Q: The target is a glycosyltransferase family 4 protein from Bacteroides.

Target sequence: YWTKRMKQISDGDRIRIFIANNFYERKGYETIFKAFRKLKNENLLSRFSIKIAGVGEDLEKYKEVFHQLDSEIIFLDWIEDEEYTRTMLNTDVFIHASIFEPFGIPPIDAMKCGKVLVCSKGIKSVEGIIEDGSNGYDFNPKDDDKLYKNLCSILQHRNELEQIGTKAKEEIYKYYNENTIIESINKTISLEK

Starting minibinder: MLISKKEFEERKKELEKKFKKILYDKVEAQARKHGITDPEEIEKIAEKKWKKIVMIFVIYVAQ

Modelled complex:
């Protein structure tokens, strides 16, 4: 009964997570690992279906430590634009945990696709756009406890994920359109005074 | 990126031409009000101002 119940939870109710970053320390994989370990300790990690795309010198090290937590985590190596898009469209939650990144295109992609973005603070592309708990989730860089709590909140609000993602999509298009480019041009012109 | 690298570069090229023209026309109009008519000086001012908006422009193109 216990084994059947645990398998049924794992098979039927999984929230799909996508992570797309190369395997460098500054991309926050230690933060993600610690948050996933907290989920594992509470028997919640199996509630997620996890795909990680990326390459890098430390790939095999990260594969080993993540598989020790959950052997069902799927590591996608190099993926082309079509597979990236298809994977994103088949995702519920996108995690972007970079400690430092001056640009952040994947967070924008997730919001444009209407997905729930979980993003570290300081990613300039989405800074000031995420309203924590409303249209996405944020956390301070390296704050694995807040990332863990965000994932717990996502489980608790499973029936609202589409609504959260829709709000994200509506919000990102308010910030990146032709009028905001024109406004930026006008602002730099008037600063000459 | 949800669009291919090729599509991005094509959109960037096309949209850059459009928005640079808008910026340059506004810089030229302002420069003339202040007595600046040298085309090279106007271009230098416009390129400096373009660098200030290039980040938001690139993000827009990537959509």
């Amino acid at each position: 009964y216990w084994t059947k119940r645990m398998k049924q939870i794992s098979d039927g109710d999984r929230i799909r997570i996508f992570i797309a970053n190369n395997f460098y320390e500054r991309k926050g994989y230690e933060t993600i690992f610690k948050a996933f370990r907290k989920l594992k300790n509470e028997n919640l990690l199996s509630r997620f279906s996890i795909k990680i795309a990326g390459v890098g010198e430390d790939l095999e090290k990260y594969k080993e430590v993540f598989h020790q937590l959950d052997s069902e985590i799927i590591f996608l190596d190099w993926i082309e634009d079509e597979e990236y898009t298809r994977t994103m469209l088949n995702t519920d939650v996108f995690i972007h945990a970079s400690i430092f990144e001056p640009f952040g295109i994947p967070p924008i992609d997730a919001m444009k696709c209407g997905k729930v973005l979980v993003c570290s603070k300081g990613i300039k592309s989405v800074e000031g756009i995420i309203e924590d708990g409303s249209n996405g989730y944020d956390f301070n860089p390296k704050d694995d406890d807040k990332l863990y709590k965000n994932l717990c909140s996502i489980l608790q609000h499973r029936n609202e994920l589409e609504q959260i993602g829709t709000k994200a999509k509506e919000e990102i298009y308010k910030y990146y359109n032709e009028n905001t480019i024109i406004e930026s041009i006008n602002k730099t012109i008037s600063l000459e005074k | 990126m949800l669009i291919s690298k090729k599509e991005f570069e094509e959109r960037k090229k096309e949209l850059e031409k459009k928005f640079k023209k808008i910026l340059y026309d506004k810089v030229e109009a302002q420069a003339r009000k202040h007595g600046i008519t040298d085309p090279e000086e106007i271009e230098k001012i416009a390129e400096k101002k373009w660098k200030k908006i290039v980040m938001i422009f690139v993000i827009y193109v990537a959509q």

A: All structures and outcomes here are computed predictions, untested by experiment.

Q: Does histidine in place of the binder's Met1 weaken or strengthen its grip?

A: It greatly weakens the predicted grip. Met1, in the opening loop, hydrogen-bonds through its backbone to the target's Asp109, and the mutant has no reliable pose. Histidine has the same backbone, so that bond does not explain the loss.

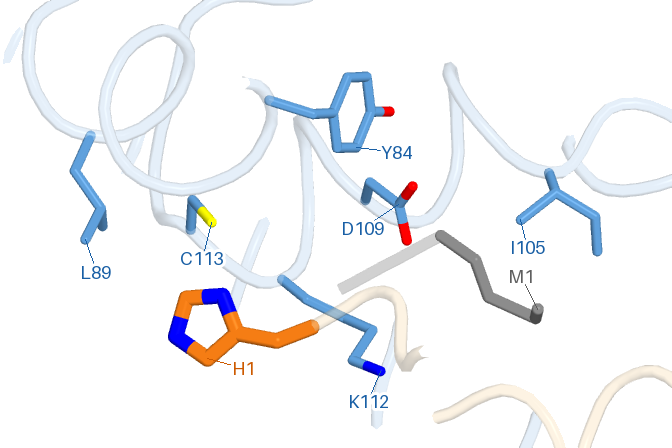
Histidine in place of Met1, overlaid on the parent's pose near target Ile105, Asp109 and Lys112, with the old side chain gray, the new one orange and target residues blue. Throughout, dashed lines are the polar contacts of just the one model drawn; the text counts only contacts that most of the models share.

Q: Do tyrosine in place of Lys49 and tryptophan in place of Phe57 tend to improve or spoil binding?

A: They spoil it badly in the prediction. In the binder's second helix, Lys49 hydrogen-bonds to the backbone of target Thr188 and lies against Thr188 and Ile189, while Phe57 only grazes target Ile181. The mutant cannot be placed with confidence, and either larger side chain could be responsible.

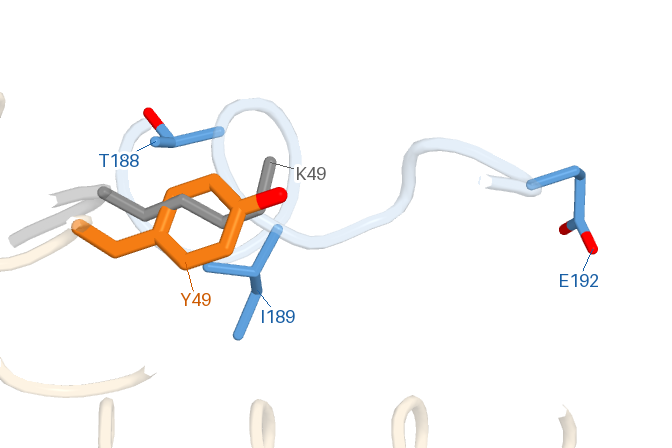
Tyrosine in place of Lys49, with target Thr188, Ile189 and Glu192.

Q: Would isoleucine in place of Leu23 and valine in place of Gln63 make the binder worse or better?

A: Much worse, as modelled. Leu23, in the first helix, rests on target Ile185. Gln63, at the binder's tail, meets target Lys112, Tyr173 and Tyr176 and hydrogen-bonds to the Tyr176 backbone. No convincing pose remains. Valine may be too short, but the mutations are not tested separately.

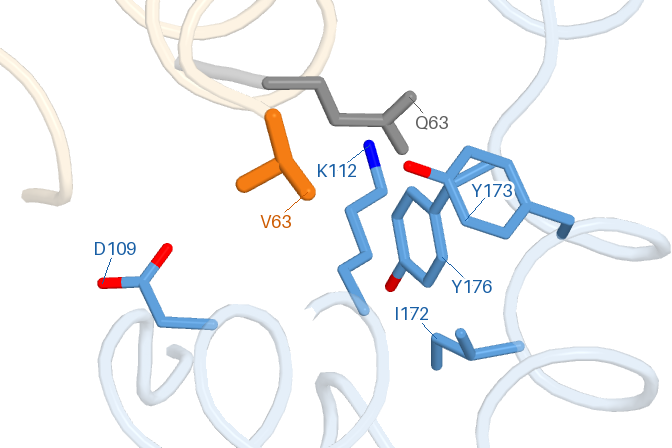
Valine in place of Gln63, with target Lys112, Tyr173 and Tyr176.

Q: With alanine in place of Lys5, how well does it bind?

A: Probably less well, the prediction says, and the pose becomes uncertain. Lys5, early in the first helix, only brushes target Asp81. Removing a positive charge near that acid might matter, though so faint a contact explains little.

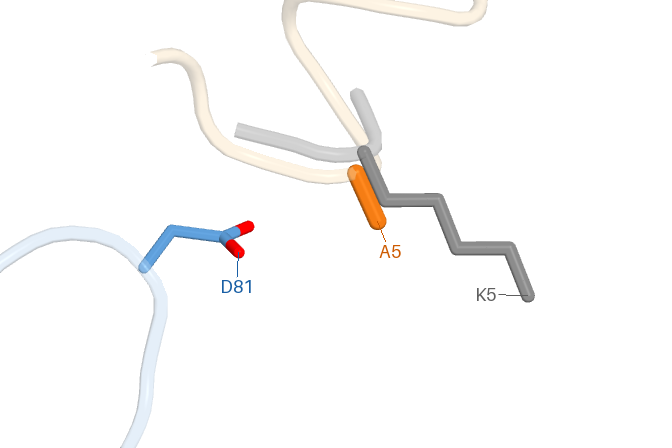
Alanine in place of Lys5, with target Asp81.

Q: Does threonine in place of Ile22 leave binding unchanged?

A: No, predicted binding falls sharply, with no dependable pose. Ile22, in the first helix, hardly reaches target Ile185. Threonine is more polar and less suited to a helix, so it may unsettle the binder itself.

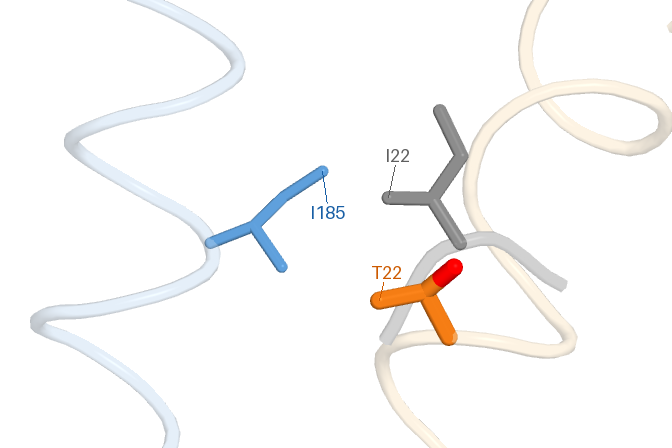
Threonine in place of Ile22, with target Ile185.

Q: Would tyrosine in place of Leu23 be worth keeping?

A: No, computed binding declines steeply. Leucine's nonpolar contact with target Ile185 gives way to an unresolved pose. Isoleucine here was also part of a large loss, so this spot may favor leucine's particular shape.

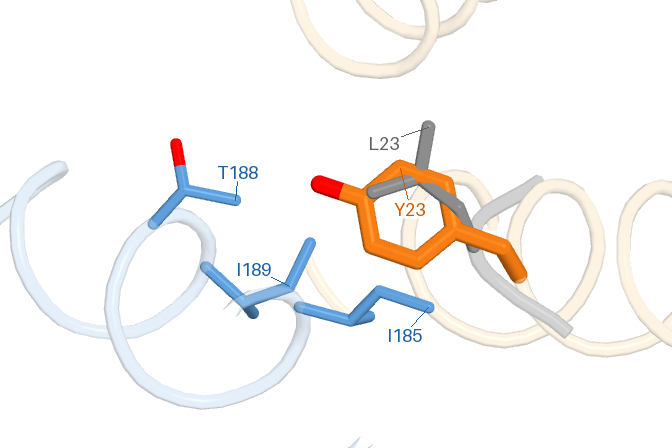
Tyrosine in place of Leu23, overlaid on the parent's pose by target Ile185, Thr188 and Ile189.

Q: Do arginine in place of Met55 and proline in place of Ile56 weaken or strengthen the grip?

A: They are predicted to weaken it severely, leaving no credible pose. In the second helix, Met55 leans on target Phe103, and Ile56 on target Tyr176 and Ile181. Arginine brings charge to a nonpolar contact and proline disrupts helices, so either could do the damage.

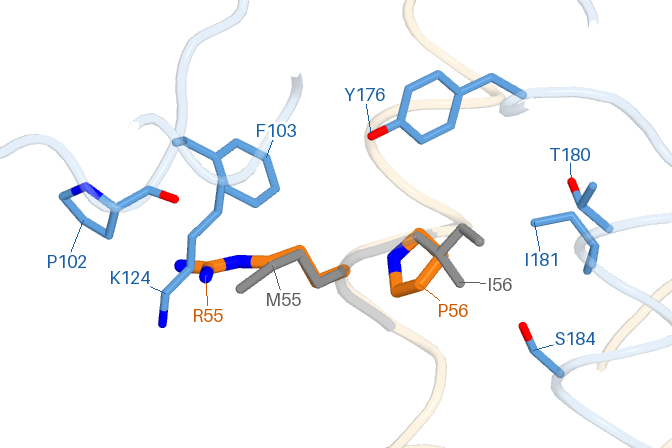
Arginine in place of Met55 and proline in place of Ile56, overlaid on the parent's pose by target Phe103, Tyr176 and Ile181.

Q: Do aspartate in place of Ala62 and methionine in place of Gln63 improve or spoil binding?

A: They improve predicted binding, and this design becomes the parent. Ala62, ending the second helix, only skims target Ile105 and Lys112. Asp62 forms a salt bridge and a backbone hydrogen bond with Lys112, though it sits near the like-charged target Asp109. Met63 keeps glutamine's contacts with target Lys112, Tyr173 and Tyr176, adds Ile172, and hydrogen-bonds through its backbone to Tyr173, while the bond to Tyr176 goes. A long nonpolar side chain plausibly suits these neighbors, but the credit belongs to the pair.

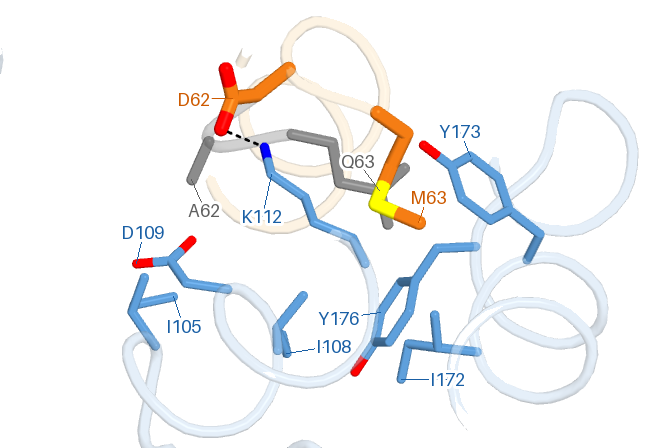
Aspartate in place of Ala62 and methionine in place of Gln63, with target Asp109, Lys112, Ile172, Tyr173 and Tyr176.

Q: Would glutamate in place of Phe19 and tyrosine in place of Lys26 make it worse or better?

A: Far worse, by prediction, with no trustworthy pose. In the first helix, Phe19 covers target Glu178, Ile181, Ile182 and Ile185, while Lys26 hydrogen-bonds to target Asn186 and touches Ile189. Glutamate would put a negative charge among isoleucines and beside another acid, though losing the lysine may also count.

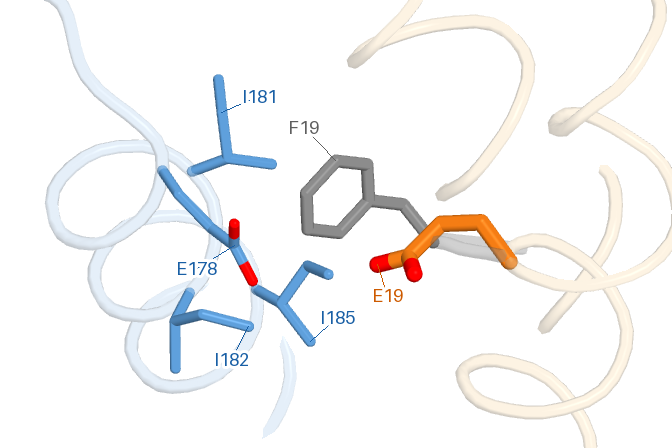
Glutamate in place of Phe19, overlaid on the parent's pose by target Glu178, Ile181, Ile182 and Ile185.

Q: With glutamate in place of Gln30, how well does it bind?

A: About as well as before, in the prediction, so the parent stays. This first-helix residue loses its hydrogen bond to the backbone of target Ile189, since glutamate's side chain cannot donate one, but still touches Ile189 and now reaches Leu191. The binder's Lys49 gains a bond to the target's Ser190 backbone, while its Leu23 and Val27 leave Ile189. These changes seem to cancel.

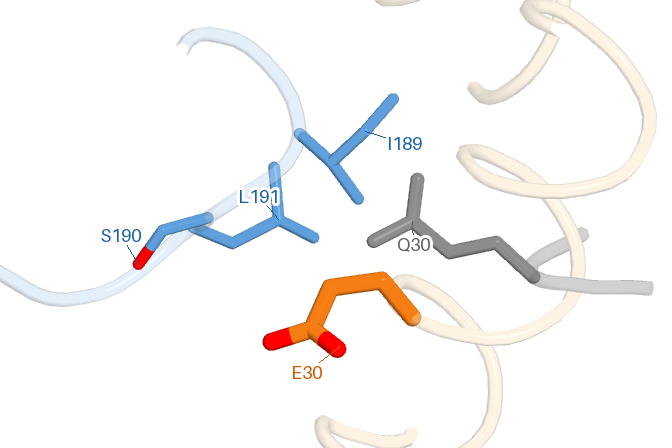
Glutamate in place of Gln30, with target Ile189, Ser190 and Leu191.

Q: Do proline in place of Tyr60 and alanine in place of Asp62 leave binding unchanged?

A: No, modelled binding drops heavily and the placement is unreliable. Tyr60, in the second helix, lies against target Asn177, Glu178 and Ile181. Proline removes that ring and probably distorts the helix. Alanine gives up the salt bridge to target Lys112, but the starting design has a pose with alanine there, making proline the likelier cause.

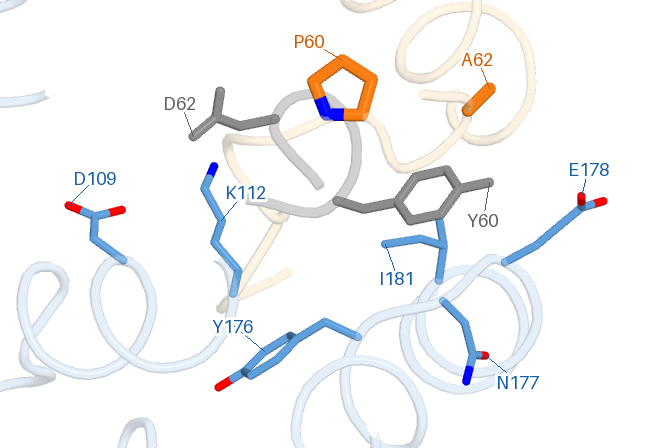
Proline in place of Tyr60 and alanine in place of Asp62, overlaid on the parent's pose by target Lys112, Asn177, Glu178 and Ile181.

Q: Would serine in place of Gln30 and lysine in place of Tyr60 be worth keeping?

A: No, expected binding declines greatly, and no clear pose emerges. Serine may be too short to reach target Ile189 as glutamine and glutamate do. Lysine could in principle pair with target Glu178, but lacks tyrosine's broad surface. Their separate effects are unknown.

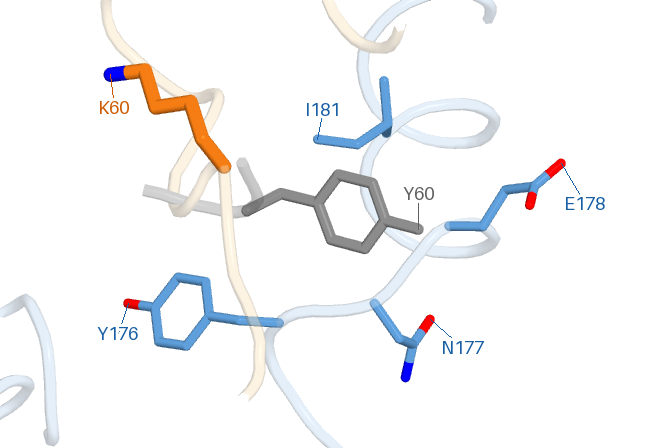
Lysine in place of Tyr60, overlaid on the parent's pose by target Asn177, Glu178 and Ile181.

Q: Does methionine in place of Phe19 weaken or strengthen the grip?

A: It weakens the predicted grip drastically, leaving the pose in doubt. Methionine is nonpolar too, so greasiness alone seems insufficient. Target Ile181, Ile182 and Ile185 may need the flat, rigid ring, which glutamate also lacks.

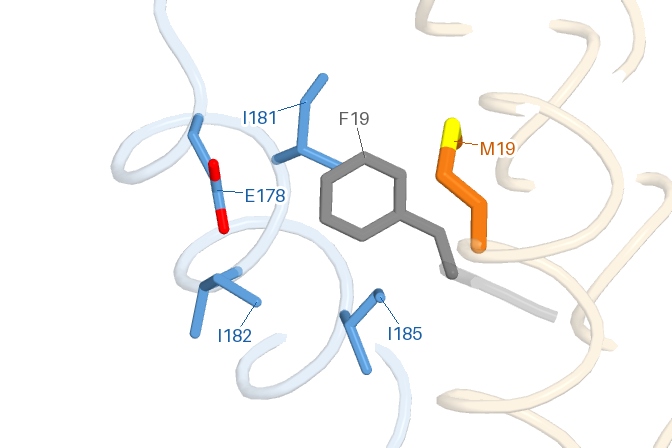
Methionine in place of Phe19, overlaid on the parent's pose by target Ile181, Ile182 and Ile185.

Q: Do phenylalanine in place of Lys52 and arginine in place of Ile56 improve or spoil binding?

A: They spoil computed binding badly, with no settled pose. Lys52, in the second helix, has only glancing contact with target Thr188, whereas Ile56 sits against target Tyr176 and Ile181. Burying arginine's charge there is a plausible cost, though the phenylalanine cannot be cleared.

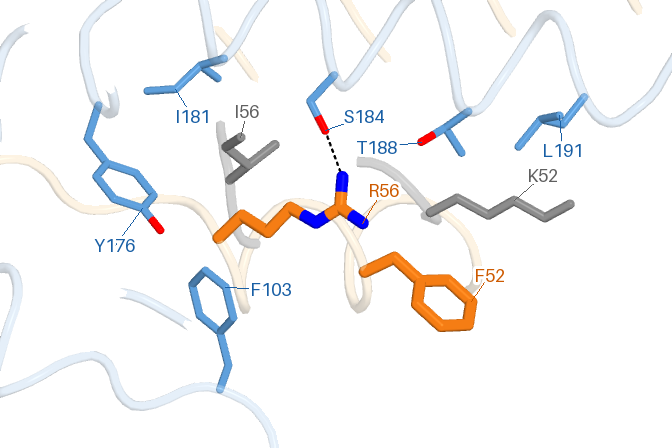
Phenylalanine in place of Lys52 and arginine in place of Ile56, with target Tyr176, Ile181 and Thr188.

Q: Would arginine in place of Lys49 and isoleucine in place of Tyr60 make it worse or better?

A: Much worse, as predicted, and the mutant finds no secure placement. Arginine keeps the charge but changes the group that bonds to the target's Thr188 backbone. Isoleucine offers less surface to target Asn177, Glu178 and Ile181. Every replacement at either position accompanies a large loss, though always alongside another mutation.

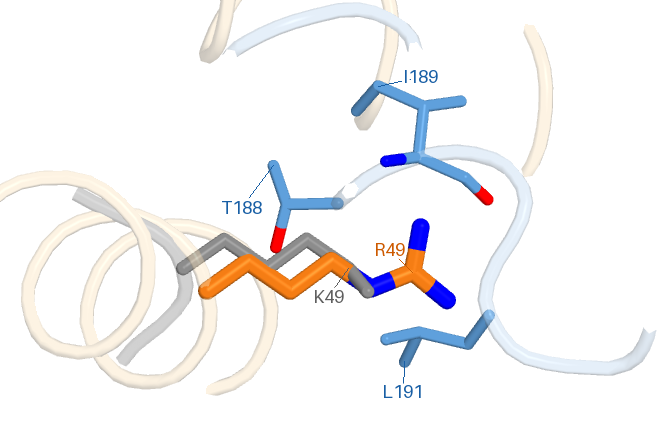
Arginine in place of Lys49, overlaid on the parent's pose by target Thr188, Ile189 and Leu191.

Q: With tyrosine in place of Ile59, how well does it bind?

A: Better, according to the prediction, and this becomes the parent. Ile59, in the second helix, contacts target Phe103, Ile105, Ile108 and Tyr176. Tyrosine keeps these, reaches Ser125 and hydrogen-bonds to the Phe103 backbone, suggesting a nonpolar pocket with room for a ring and a polar tip. The binder's Leu2 also gains contact with target Met88 and Asp109 and a backbone bond to Thr85. The improvement comes despite some lost contacts, including the salt bridge from binder Asp62 to target Lys112.

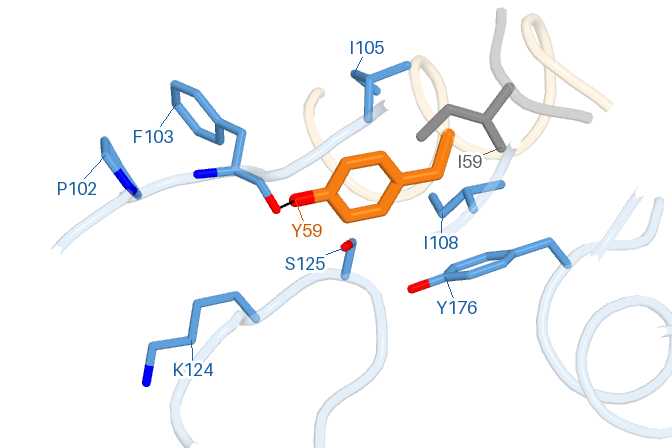
Tyrosine in place of Ile59, with target Phe103, Ile105, Ile108, Ser125 and Tyr176.

Q: Does serine in place of Tyr59 leave binding unchanged?

A: No, predicted binding goes down. Serine touches only target Tyr176 and loses the bond to Phe103, so a hydroxyl seems of little use without the ring's reach and bulk. The binder's Leu2 loses its bond to target Thr85 and its contact with Met88. The salt bridge from binder Asp62 returns but does not compensate.

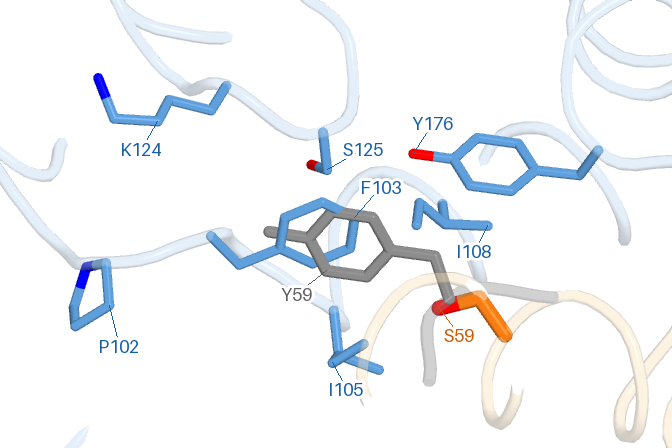
Serine in place of Tyr59, with target Phe103, Ile105, Ile108 and Tyr176.

Q: Would methionine in place of Ile56 and glutamine in place of Asp62 be worth keeping?

A: Yes, modelled binding improves, and both carry forward. Met56 keeps target Tyr176 and Ile181 and extends to Thr180, with neither arginine's charge nor proline's kink. Gln62 keeps the backbone bond to target Lys112, touches Ile105 and removes the negative charge beside Asp109. The binder's Arg11 now lies near the like-charged target Lys112, a possible cost. Either mutation, or both, may supply the gain.

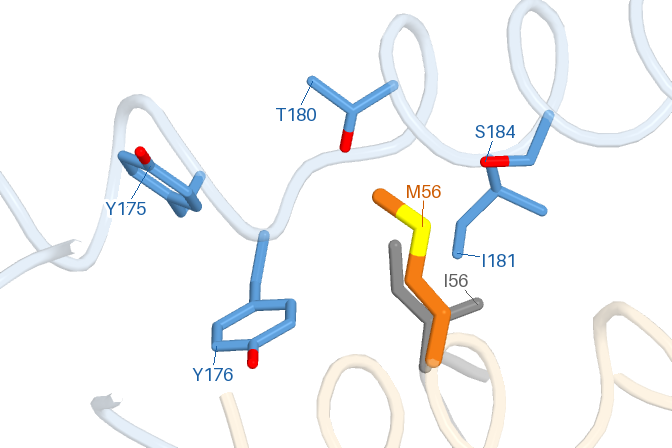
Methionine in place of Ile56, with target Tyr176, Thr180 and Ile181.

Q: Which design is best overall?

A: The one from that round, carrying Met56, Tyr59, Gln62 and Met63. It is predicted to bind far better than the start, with a confident interface.

Final sequence: MLISKKEFEERKKELEKKFKKILYDKVEAQARKHGITDPEEIEKIAEKKWKKIVMMFVYYVQM

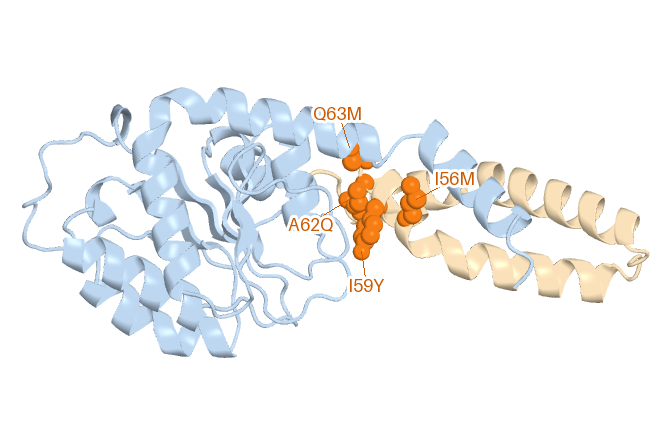
The final complex, with the target pale blue, the binder pale orange and side chains that differ from the start as orange spheres.

Q: What does this target want from a binder?

A: The predictions favor well-fitted nonpolar side chains along the target's Ile181, Ile185 and Ile189, notably the binder's Phe19 and Leu23, with Ile53 and Tyr60 alongside. The pocket by target Phe103, Ile108 and Tyr176 favors a ring with a hydrogen-bonding tip at binder position 59. Methionines at binder positions 56 and 63 and a neutral glutamine at 62 fit around target Tyr176 and Lys112, though each is supported only as part of a pair.

The best design also keeps Leu2 against target Thr85 and Met88, Lys18 paired with target Glu178, and Lys26 and Lys49 bonded to target Asn186 and Thr188. Binder position 30 tolerates glutamine or glutamate.

The predictions argue against proline in the second helix, charges on the nonpolar contacts, and shrinking the rings at binder positions 19 and 59. They also discourage treating lightly engaged binder residues such as Met1, Lys5 and Ile22 as free to change.